# Fitting a minibinder to an AltA1 domain protein

An arginine, long and positively charged, sits on a target loop beside a mostly nonpolar stretch of β-strand. The target is an AltA1 domain containing protein from the fungus Pyrenophora, and its partner here is a 69-residue minibinder.

Target sequence: MRFITLAALFGAAAMAQPAREDPTEKLFISNYAISTTPNAFPTMSFRISAKNATHLVCATGKYQYQDLMMNSFECPFPDGSSKYRFNVARSNTERSGYKFSLAHELAPGFGVSAINVTIPTVCAAARPGYVTCVQNGPYVGKMTTLG

Starting binder: MIDFYFRDANGNRRPLPESLRDELLEDPSPVEGDLRVSVTAASPDAEISPEAARQVVRLVIDQVRAERQ

This is the structural model for those sequences.
């Protein structure tokens, strides 16, 4: 999967599929944290619970396509039976955490379930350019399978 | 000394609510010198969870402590 991070999230395959109901996928995010430092890609981590995941760890710096997709990461299961991945978007630095998109690649013929996420956060900083944010309260979202 | 403050929507420094400030100071870290930690909610209307504020401030203090060692 190269240059199709956004396209794969909303790809044409989802439109062509006779998706068997479950038009939304409930998403819980917990333990979200992000730290930024000057001149470095932010370290972001969180856990997801959704249709095929329970407390699945997602983090930057793992499973990164450095040459092609520097802001795209996978949230792998140990057995590889289903795939969640996320793509970090740019965001403002003072009042919000980084936005990211999360995708759940469904079985062949069932498309992709996706969501654009902004986690409510509380941030703290002790010096310019060094900001840490953590999740402020629970997050529940709805992923959609038709993009 | 560790000083916590909230930065409001206009960018002005405001003291944290006393109950939250007391919670954050309950386990003061041995950090040399003065340290000012700004705390900001993602939305100007969001209530700051005491647990989230405690967690994020701890992470920042740990970062400062690690840098000075």
């Amino acid at each position: 999967m190269r240059f199709i991070t956004l396209a794969a999230l909303f790809g044409a395959a989802a439109m062509a599929q006779p998706a068997r109901e479950d038009p939304t996928e409930k998403l819980f995010i917990s333990n979200y944290a992000i730290s930024t430092t000057p001149n470095a890609f932010p370290t972001m981590s969180f856990r997801i619970s959704a249709k095929n995941a329970t407390h699945l760890v997602c983090a930057t710096g793992k499973y990164q396509y450095q040459d092609l997709m520097m802001n795209s990461f996978e949230c792998p299961f140990p057995d590889g039976s289903s795939k969640y991945r996320f793509n970090v978007a740019r965001s403002n630095t003072e009042r919000s955490g980084y936005k990211f998109s999360l995708a759940h690649e469904l079985a062949p013929g069932f498309g992709v379930s996706a969501i654009n996420v902004t986690i409510p956060t509380v941030c703290a900083a002790a010096r310019p350019g060094y900001v840490t944010c953590v999740q402020n309260g629970p997050y529940v979202g709805k992923m959609t399978t038709l993009g | 000394m560790i000083d916590f403050y909230f930065r409001d929507a206009n960018g002005n420094r405001r003291p944290l609510p006393e109950s939250l400030r007391d919670e954050l100071l309950e386990d003061p870290s041995p950090v040399e010198g003065d340290l000012r930690v700004s705390v900001t909610a993602a939305s100007p209307d969001a209530e700051i969870s005491p647990e989230a504020a405690r967690q994020v401030v701890r992470l920042v203090i740990d970062q400062v402590r690690a840098e000075r060692q």

All structures and outcomes here are computed predictions, untested by experiment.

The binder's third strand pairs with the target's Thr121 to Ala125, close to that arginine, Arg95. A binder loop passes the target's Asn136, and the second helix lies across Val122, Ala124, Thr132 and Val134, reaching Arg127. Each round alters the parent, the best design so far. Substitutions always refer to the binder.

## Round 1: A41I and I48A

Is this variant a stronger binder than the parent, or a weaker one?

Prediction: weaker. The model cannot place it confidently. The parent's Ile48 rests against the target's Val122, so alanine may leave a gap, while isoleucine adds bulk at strand position 41. Either could be responsible.

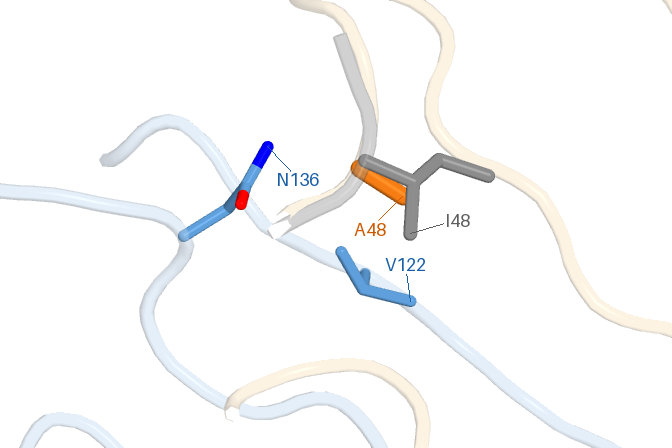
I48A near Val122 and Asn136, with the old side chain gray, the new one orange and target residues blue. Dashes in these pictures mark polar contacts in a single prediction; the description keeps to bonds found in a majority of the models.

## Round 2: V39L and T40S

What would you expect from these two strand substitutions?

Prediction: stronger binding. Leu39, like valine, only grazes the target, and Ser40 keeps the backbone pairing with the target's Cys123. The binder's Ala41 gains a backbone hydrogen bond to Arg95, while Ala52 loses touch with Val122. The strand may settle more comfortably. Both substitutions enter the parent.

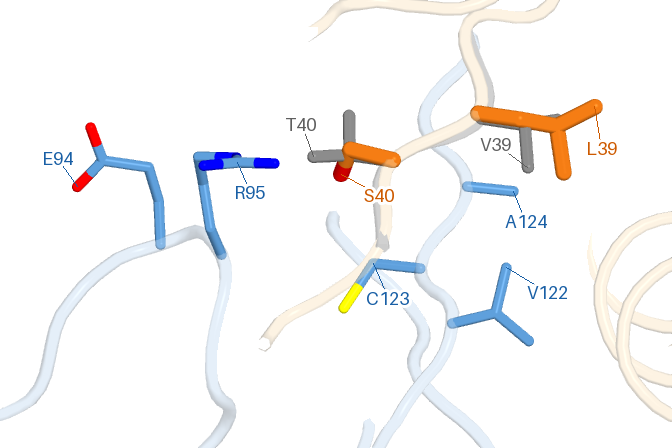
T40S and V39L beside the target's Arg95, Val122, Cys123 and Ala124.

## Round 3: E47K, A52G and L59Y

Are these bad news for binding?

Prediction: yes, binding suffers badly. No reliable complex emerges. In the parent, Ala52 touches the target's Asn136 and Leu59 meets Thr132. Glycine can loosen a helix, tyrosine needs more room, and Lys47 reverses a loop charge, but their effects cannot be separated.

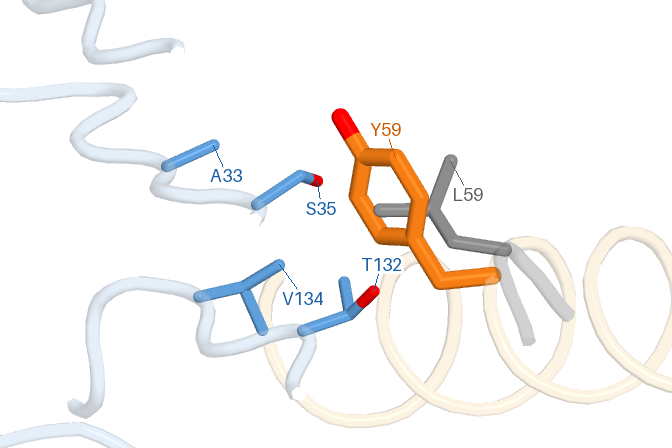
L59Y near the target's Ser35, Thr132 and Val134.

## Round 4: R7Q, A9D and Q63T

Which describes this variant, tighter or looser?

Prediction: looser. Positions 7 and 9 only skim the target's Arg95, before and after. The clearer change is on the helix: Gln63 hydrogen-bonds to the target's Thr132, whereas threonine makes no lasting contact, probably because it is too short.

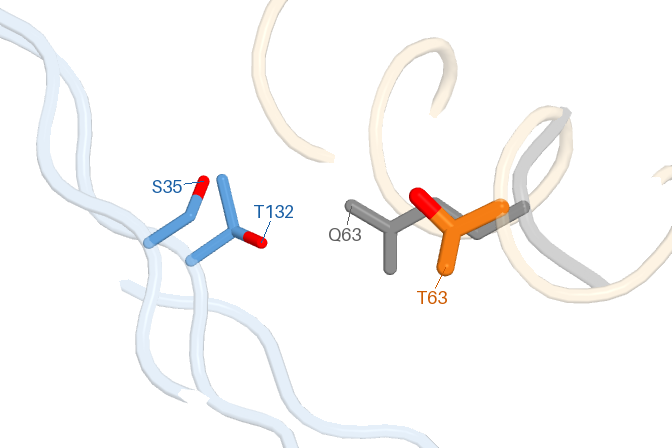
Q63T with the target's Ser35 and Thr132.

## Round 5: V37Y and A52L

What happens if both side chains grow?

Prediction: expect much weaker binding. The binder's placement becomes uncertain. Val37 lies at the fringe of the target's Ala124 to Ala126, and Ala52 against Asn136. Larger residues might disturb how strand and helix sit together, though neither is tested alone.

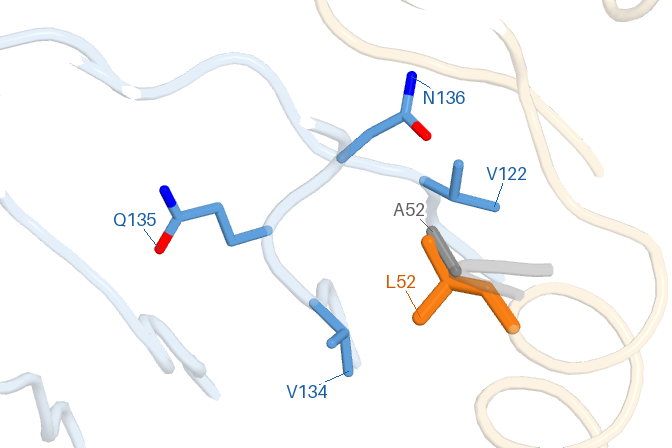
A52L among the target's Val122, Val134, Gln135 and Asn136.

## Round 6: A41L, E47Q and E67K

Does this trio hurt binding?

Prediction: yes, it weakens. Leu41 reaches the target's Val122, but the Ala41 bond to Arg95 and the Ile48 contact with Val122 disappear. Gln47 preserves the backbone bond to Asn136. Lys67 replaces a salt bridge to the target's Arg127 with neighbouring positive charges, a plausible penalty.

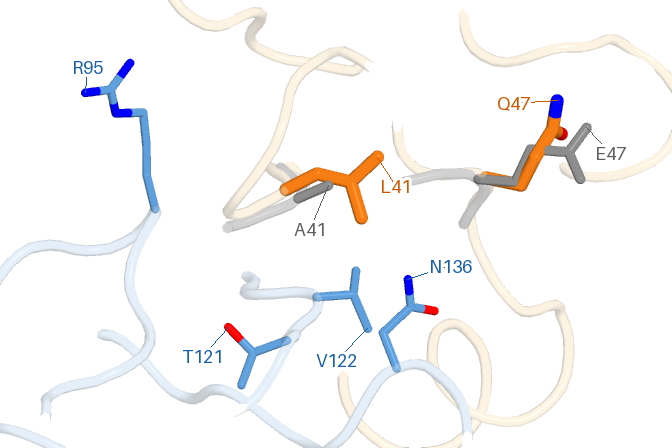
A41L and E47Q with the target's Arg95, Thr121, Val122 and Asn136.

## Round 7: R7N and I48L

Is the result a stronger binder or a weaker one?

Prediction: a far weaker one. The model finds no convincing arrangement. Arg7 hardly meets the target, while Ile48 lies against its Val122. Leucine is equally greasy but branches differently, so shape may matter here, although Asn7 could also contribute.

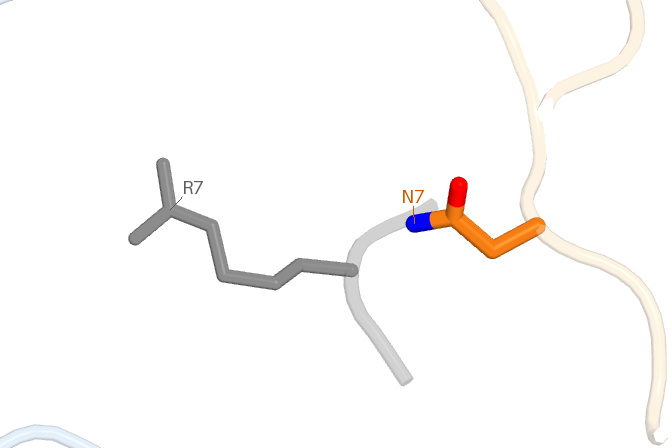
R7N, with the variant overlaid on the earlier design's pose and no target residue close enough to draw.

## Round 8: L39D and A52K

What should follow from adding these two charges?

Prediction: roughly unchanged binding. The binder shifts, however. Lys52 lies along the target's Val122 and bonds to the backbone of Gln135, while the Asp39 backbone bonds to Arg95. Ser38 and Ser40 lose their strand pairing, and the binder's Ser29 and Glu32 engage the Ala126–Arg127 loop, perhaps compensating. The parent stays.

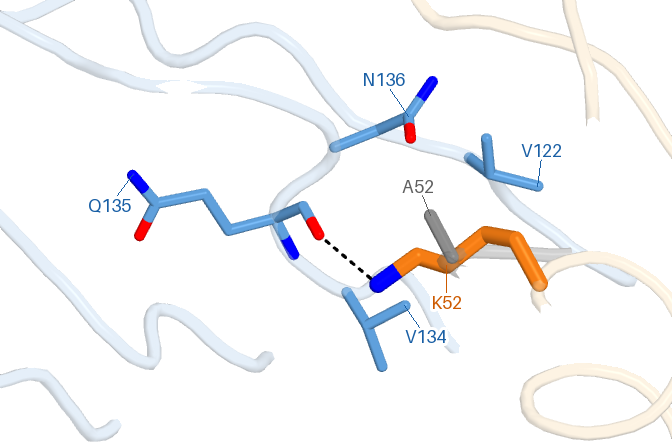
A52K near the target's Val122, Val134, Gln135 and Asn136.

## Round 9: V37T, E47L and E67S

Do these spell trouble?

Prediction: yes, binding falls sharply. Thr37 drifts from the target, Leu47 keeps the backbone bond to Asn136, and Ser67 offers Arg127 a hydrogen bond in place of a salt bridge. The binder also moves: its Asp3 pairs with the target's Ala125 as Ser38 and Ser40 let go, apparently a poor exchange.

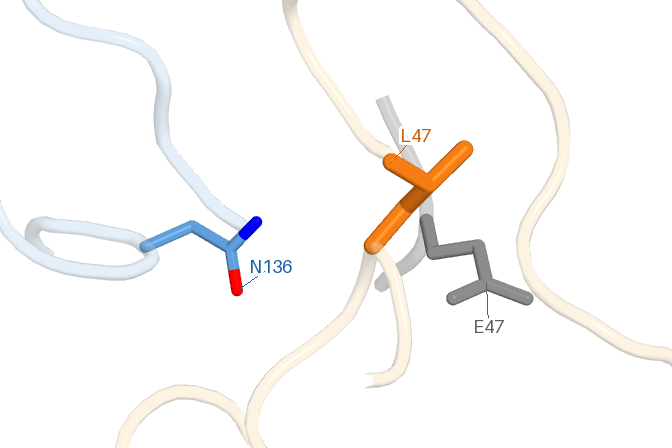
E47L beside the target's Asn136.

## Round 10: R36W, S49E and Q63Y

Does this variant hold more firmly or less?

Prediction: much less firmly. No dependable complex forms in the model. The parent's Ser49 bonds through its backbone to the target's Asn136, Gln63 bonds to Thr132, and Arg36 is peripheral. Tyrosine may fit poorly at 63, but the cause is unresolved.

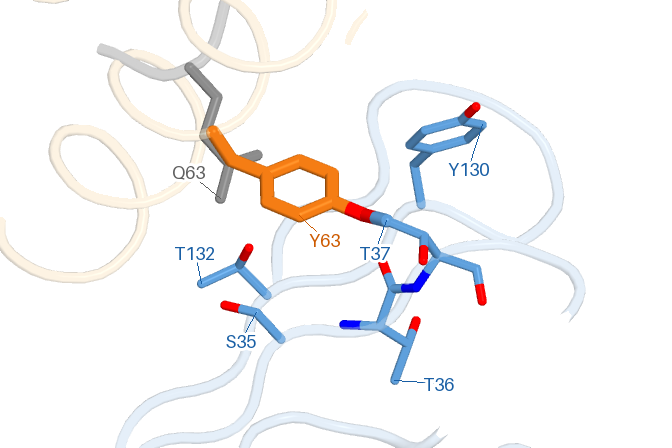
Q63Y near the target's Ser35, Thr37, Tyr130 and Thr132.

## Round 11: A42Q and V56I

What would you expect of this pair?

Prediction: much weaker binding. Gln42 adds hydrogen bonding to the target's Thr121 but loses alanine's contacts with Arg95 and Ser96. Ile56 covers the same patch as valine, yet the binder's Val60 leaves Ala124. The extra methyl group may prop the helix away.

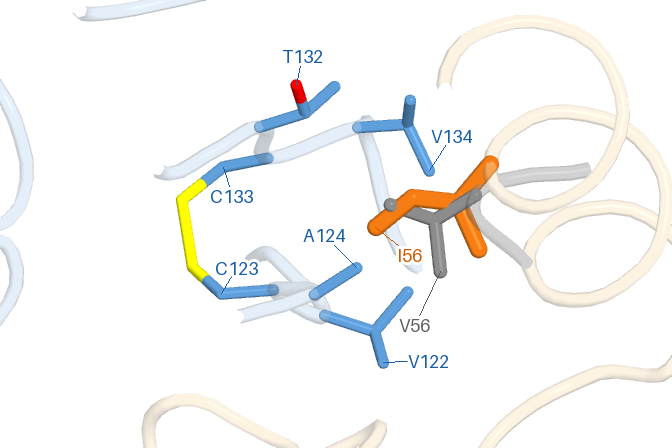
V56I over the target's Val122 to Ala124 and Thr132 to Val134.

## Round 12: A42S and Q63E

Is this bad news at the interface?

Prediction: no, binding rises. Ser42 gives up Arg95 and Ser96 to nestle against the target's Thr121, adding a bond to its backbone. Glu63 keeps the Thr132 hydrogen bond and brings negative charge near Arg127, which may help. The binder's Leu39 and Ala52 now touch Ala124 and Val122, respectively. Both substitutions are kept.

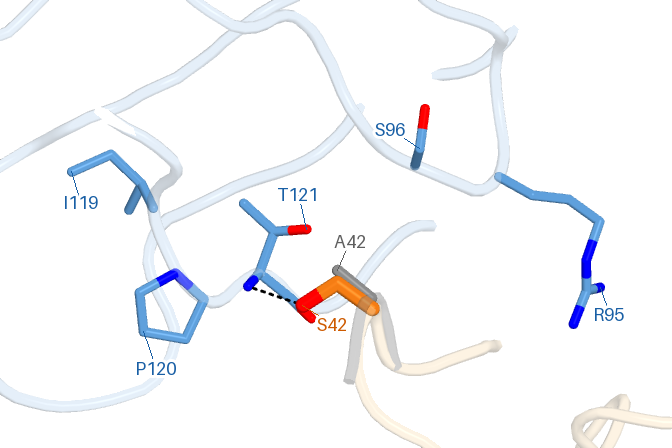
A42S among the target's Arg95, Ser96, Pro120 and Thr121.

## Round 13: R36D, S38E and A46V

Stronger than the parent, or weaker?

Prediction: stronger. Glu38 forms a salt bridge with the target's Arg95 while retaining backbone pairing with Ala125. Val46 fills space against Pro120 and Asn136, where alanine hardly reached. Asp36 remains peripheral. Charge pairing and added packing plausibly outweigh a lost bond from the binder's Asp8 to Arg95. All three carry forward.

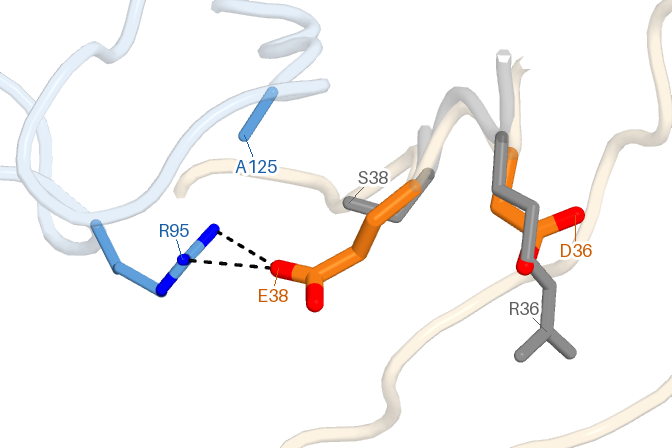
S38E and R36D with the target's Arg95 and Ala125.

## Round 14: S43D and E47P

What should these loop substitutions do?

Prediction: expect about the same binding. Asp43 just brushes the target's Pro120. Pro47 keeps the backbone bond to Asn136, which evidently needs no glutamate side chain. Ser42 gains a bond to Thr121, but the Glu38 salt bridge and some packing around Asn136 go. The parent is retained.

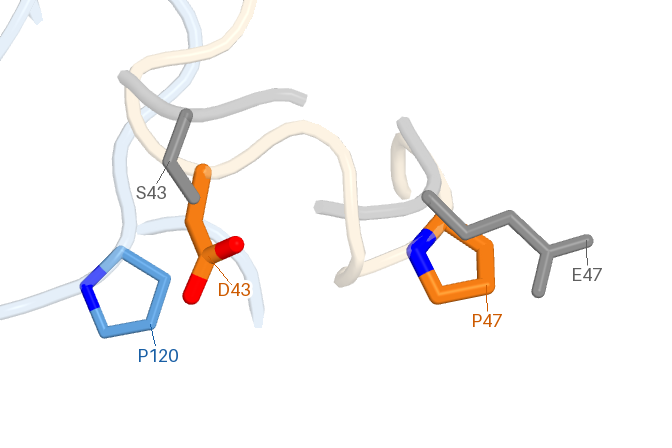
E47P and S43D near the target's Pro120.

## Round 15: E47K and V56I

Does this combination cost anything?

Prediction: yes, a great deal of affinity. Lys47 maintains the backbone bond to the target's Asn136. Ile56 loses Cys123, while the binder's Leu59 and Val60 leave Thr132 and Ala124. The echo of round 11 suggests crowding at 56, although Lys47 also appeared in round 3 and may share the blame.

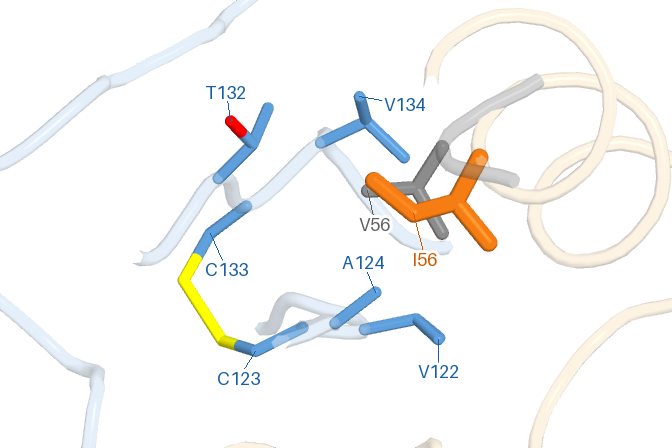
V56I facing the target's Cys123, Ala124, Thr132 and Val134.

## Round 16: S42H, A52F and E63S

Is this a tighter binder or a looser one?

Prediction: a looser one. His42 touches the target's Pro120 and Phe52 reaches Val134, but Ser63 loses the Thr132 hydrogen bond and the salt bridge that the parent's Glu63 makes with Arg127. Glu38 also parts from Arg95, and Val46 from Pro120 and Asn136. The added bulk seems not to repay these losses.

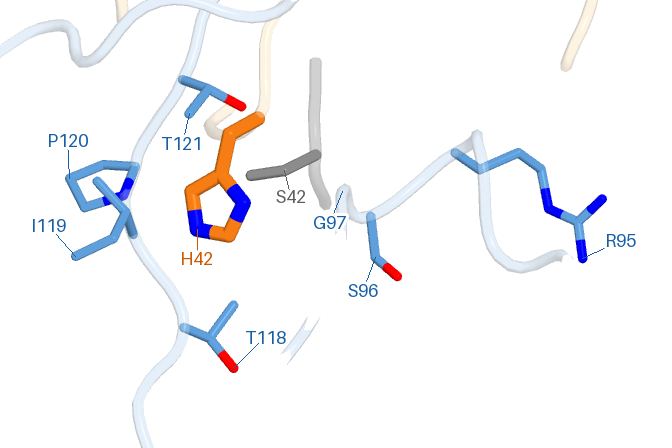
S42H near the target's Arg95, Ser96, Pro120 and Thr121.

## Round 17: D36V and S40I

What do you expect from two more nonpolar residues?

Prediction: much weaker binding. Val36 stays at the margin. Ile40 still pairs with the target's Cys123, but presses against Arg95 where the parent's serine hydrogen-bonds to it. The Glu38 salt bridge disappears, as does the Val46 contact with Pro120. Isoleucine may displace the arginine from its polar partners.

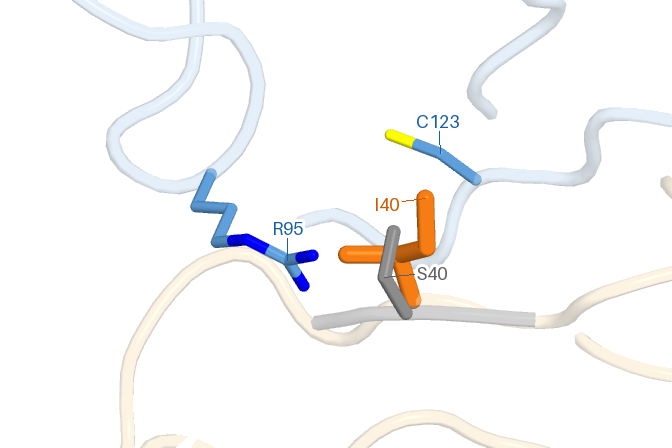
S40I with the target's Arg95 and Cys123.

## The resulting design

The best design comes from round 13 and carries R36D, S38E, V39L, T40S, A42S, A46V and Q63E. It is predicted to bind far better than the start, with a confidently modelled interface.

Final binder: MIDFYFRDANGNRRPLPESLRDELLEDPSPVEGDLDVELSASSPDVEISPEAARQVVRLVIDEVRAERQ

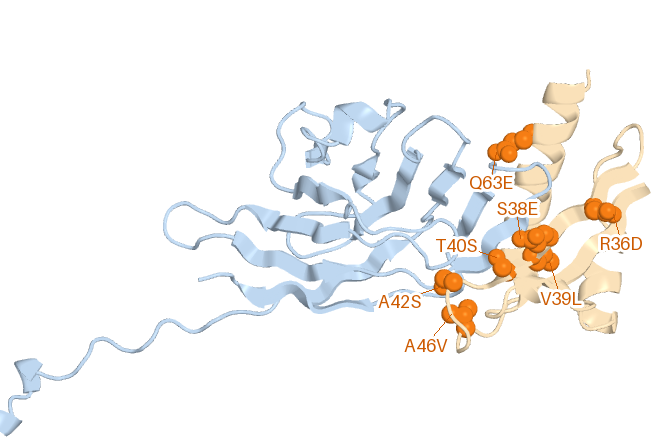
The whole final complex, with the target pale blue, the binder pale orange and side chains that differ from the start as orange spheres.

## What this target wants

The predictions favor a binder strand whose positions 38, 40 and 42 pair with the backbone of the target's Ala125, Cys123 and Thr121. Small, polar serines suit 40 and 42. Glutamates suit the flanking arginines, with position 38 facing Arg95, and 63 and 67 facing Arg127. Position 63 also needs the reach to hydrogen-bond with Thr132.

Between these anchors, the models favor closely fitted nonpolar residues: Val46 against the target's Pro120, Ile48 and Ala52 against Val122, Leu39 and Val60 against Ala124, Leu59 against Thr132, and Val56 at the centre. Binder positions 47 and 49 hold Asn136 through their backbones.

Because substitutions always came in groups, individual preferences remain inferences. The predictions argue against enlarging Ala41 or Val56, replacing Ile48, putting bulk at 40 or 42, shortening the side chain at 63, and placing positive charge beside the target's Arg127.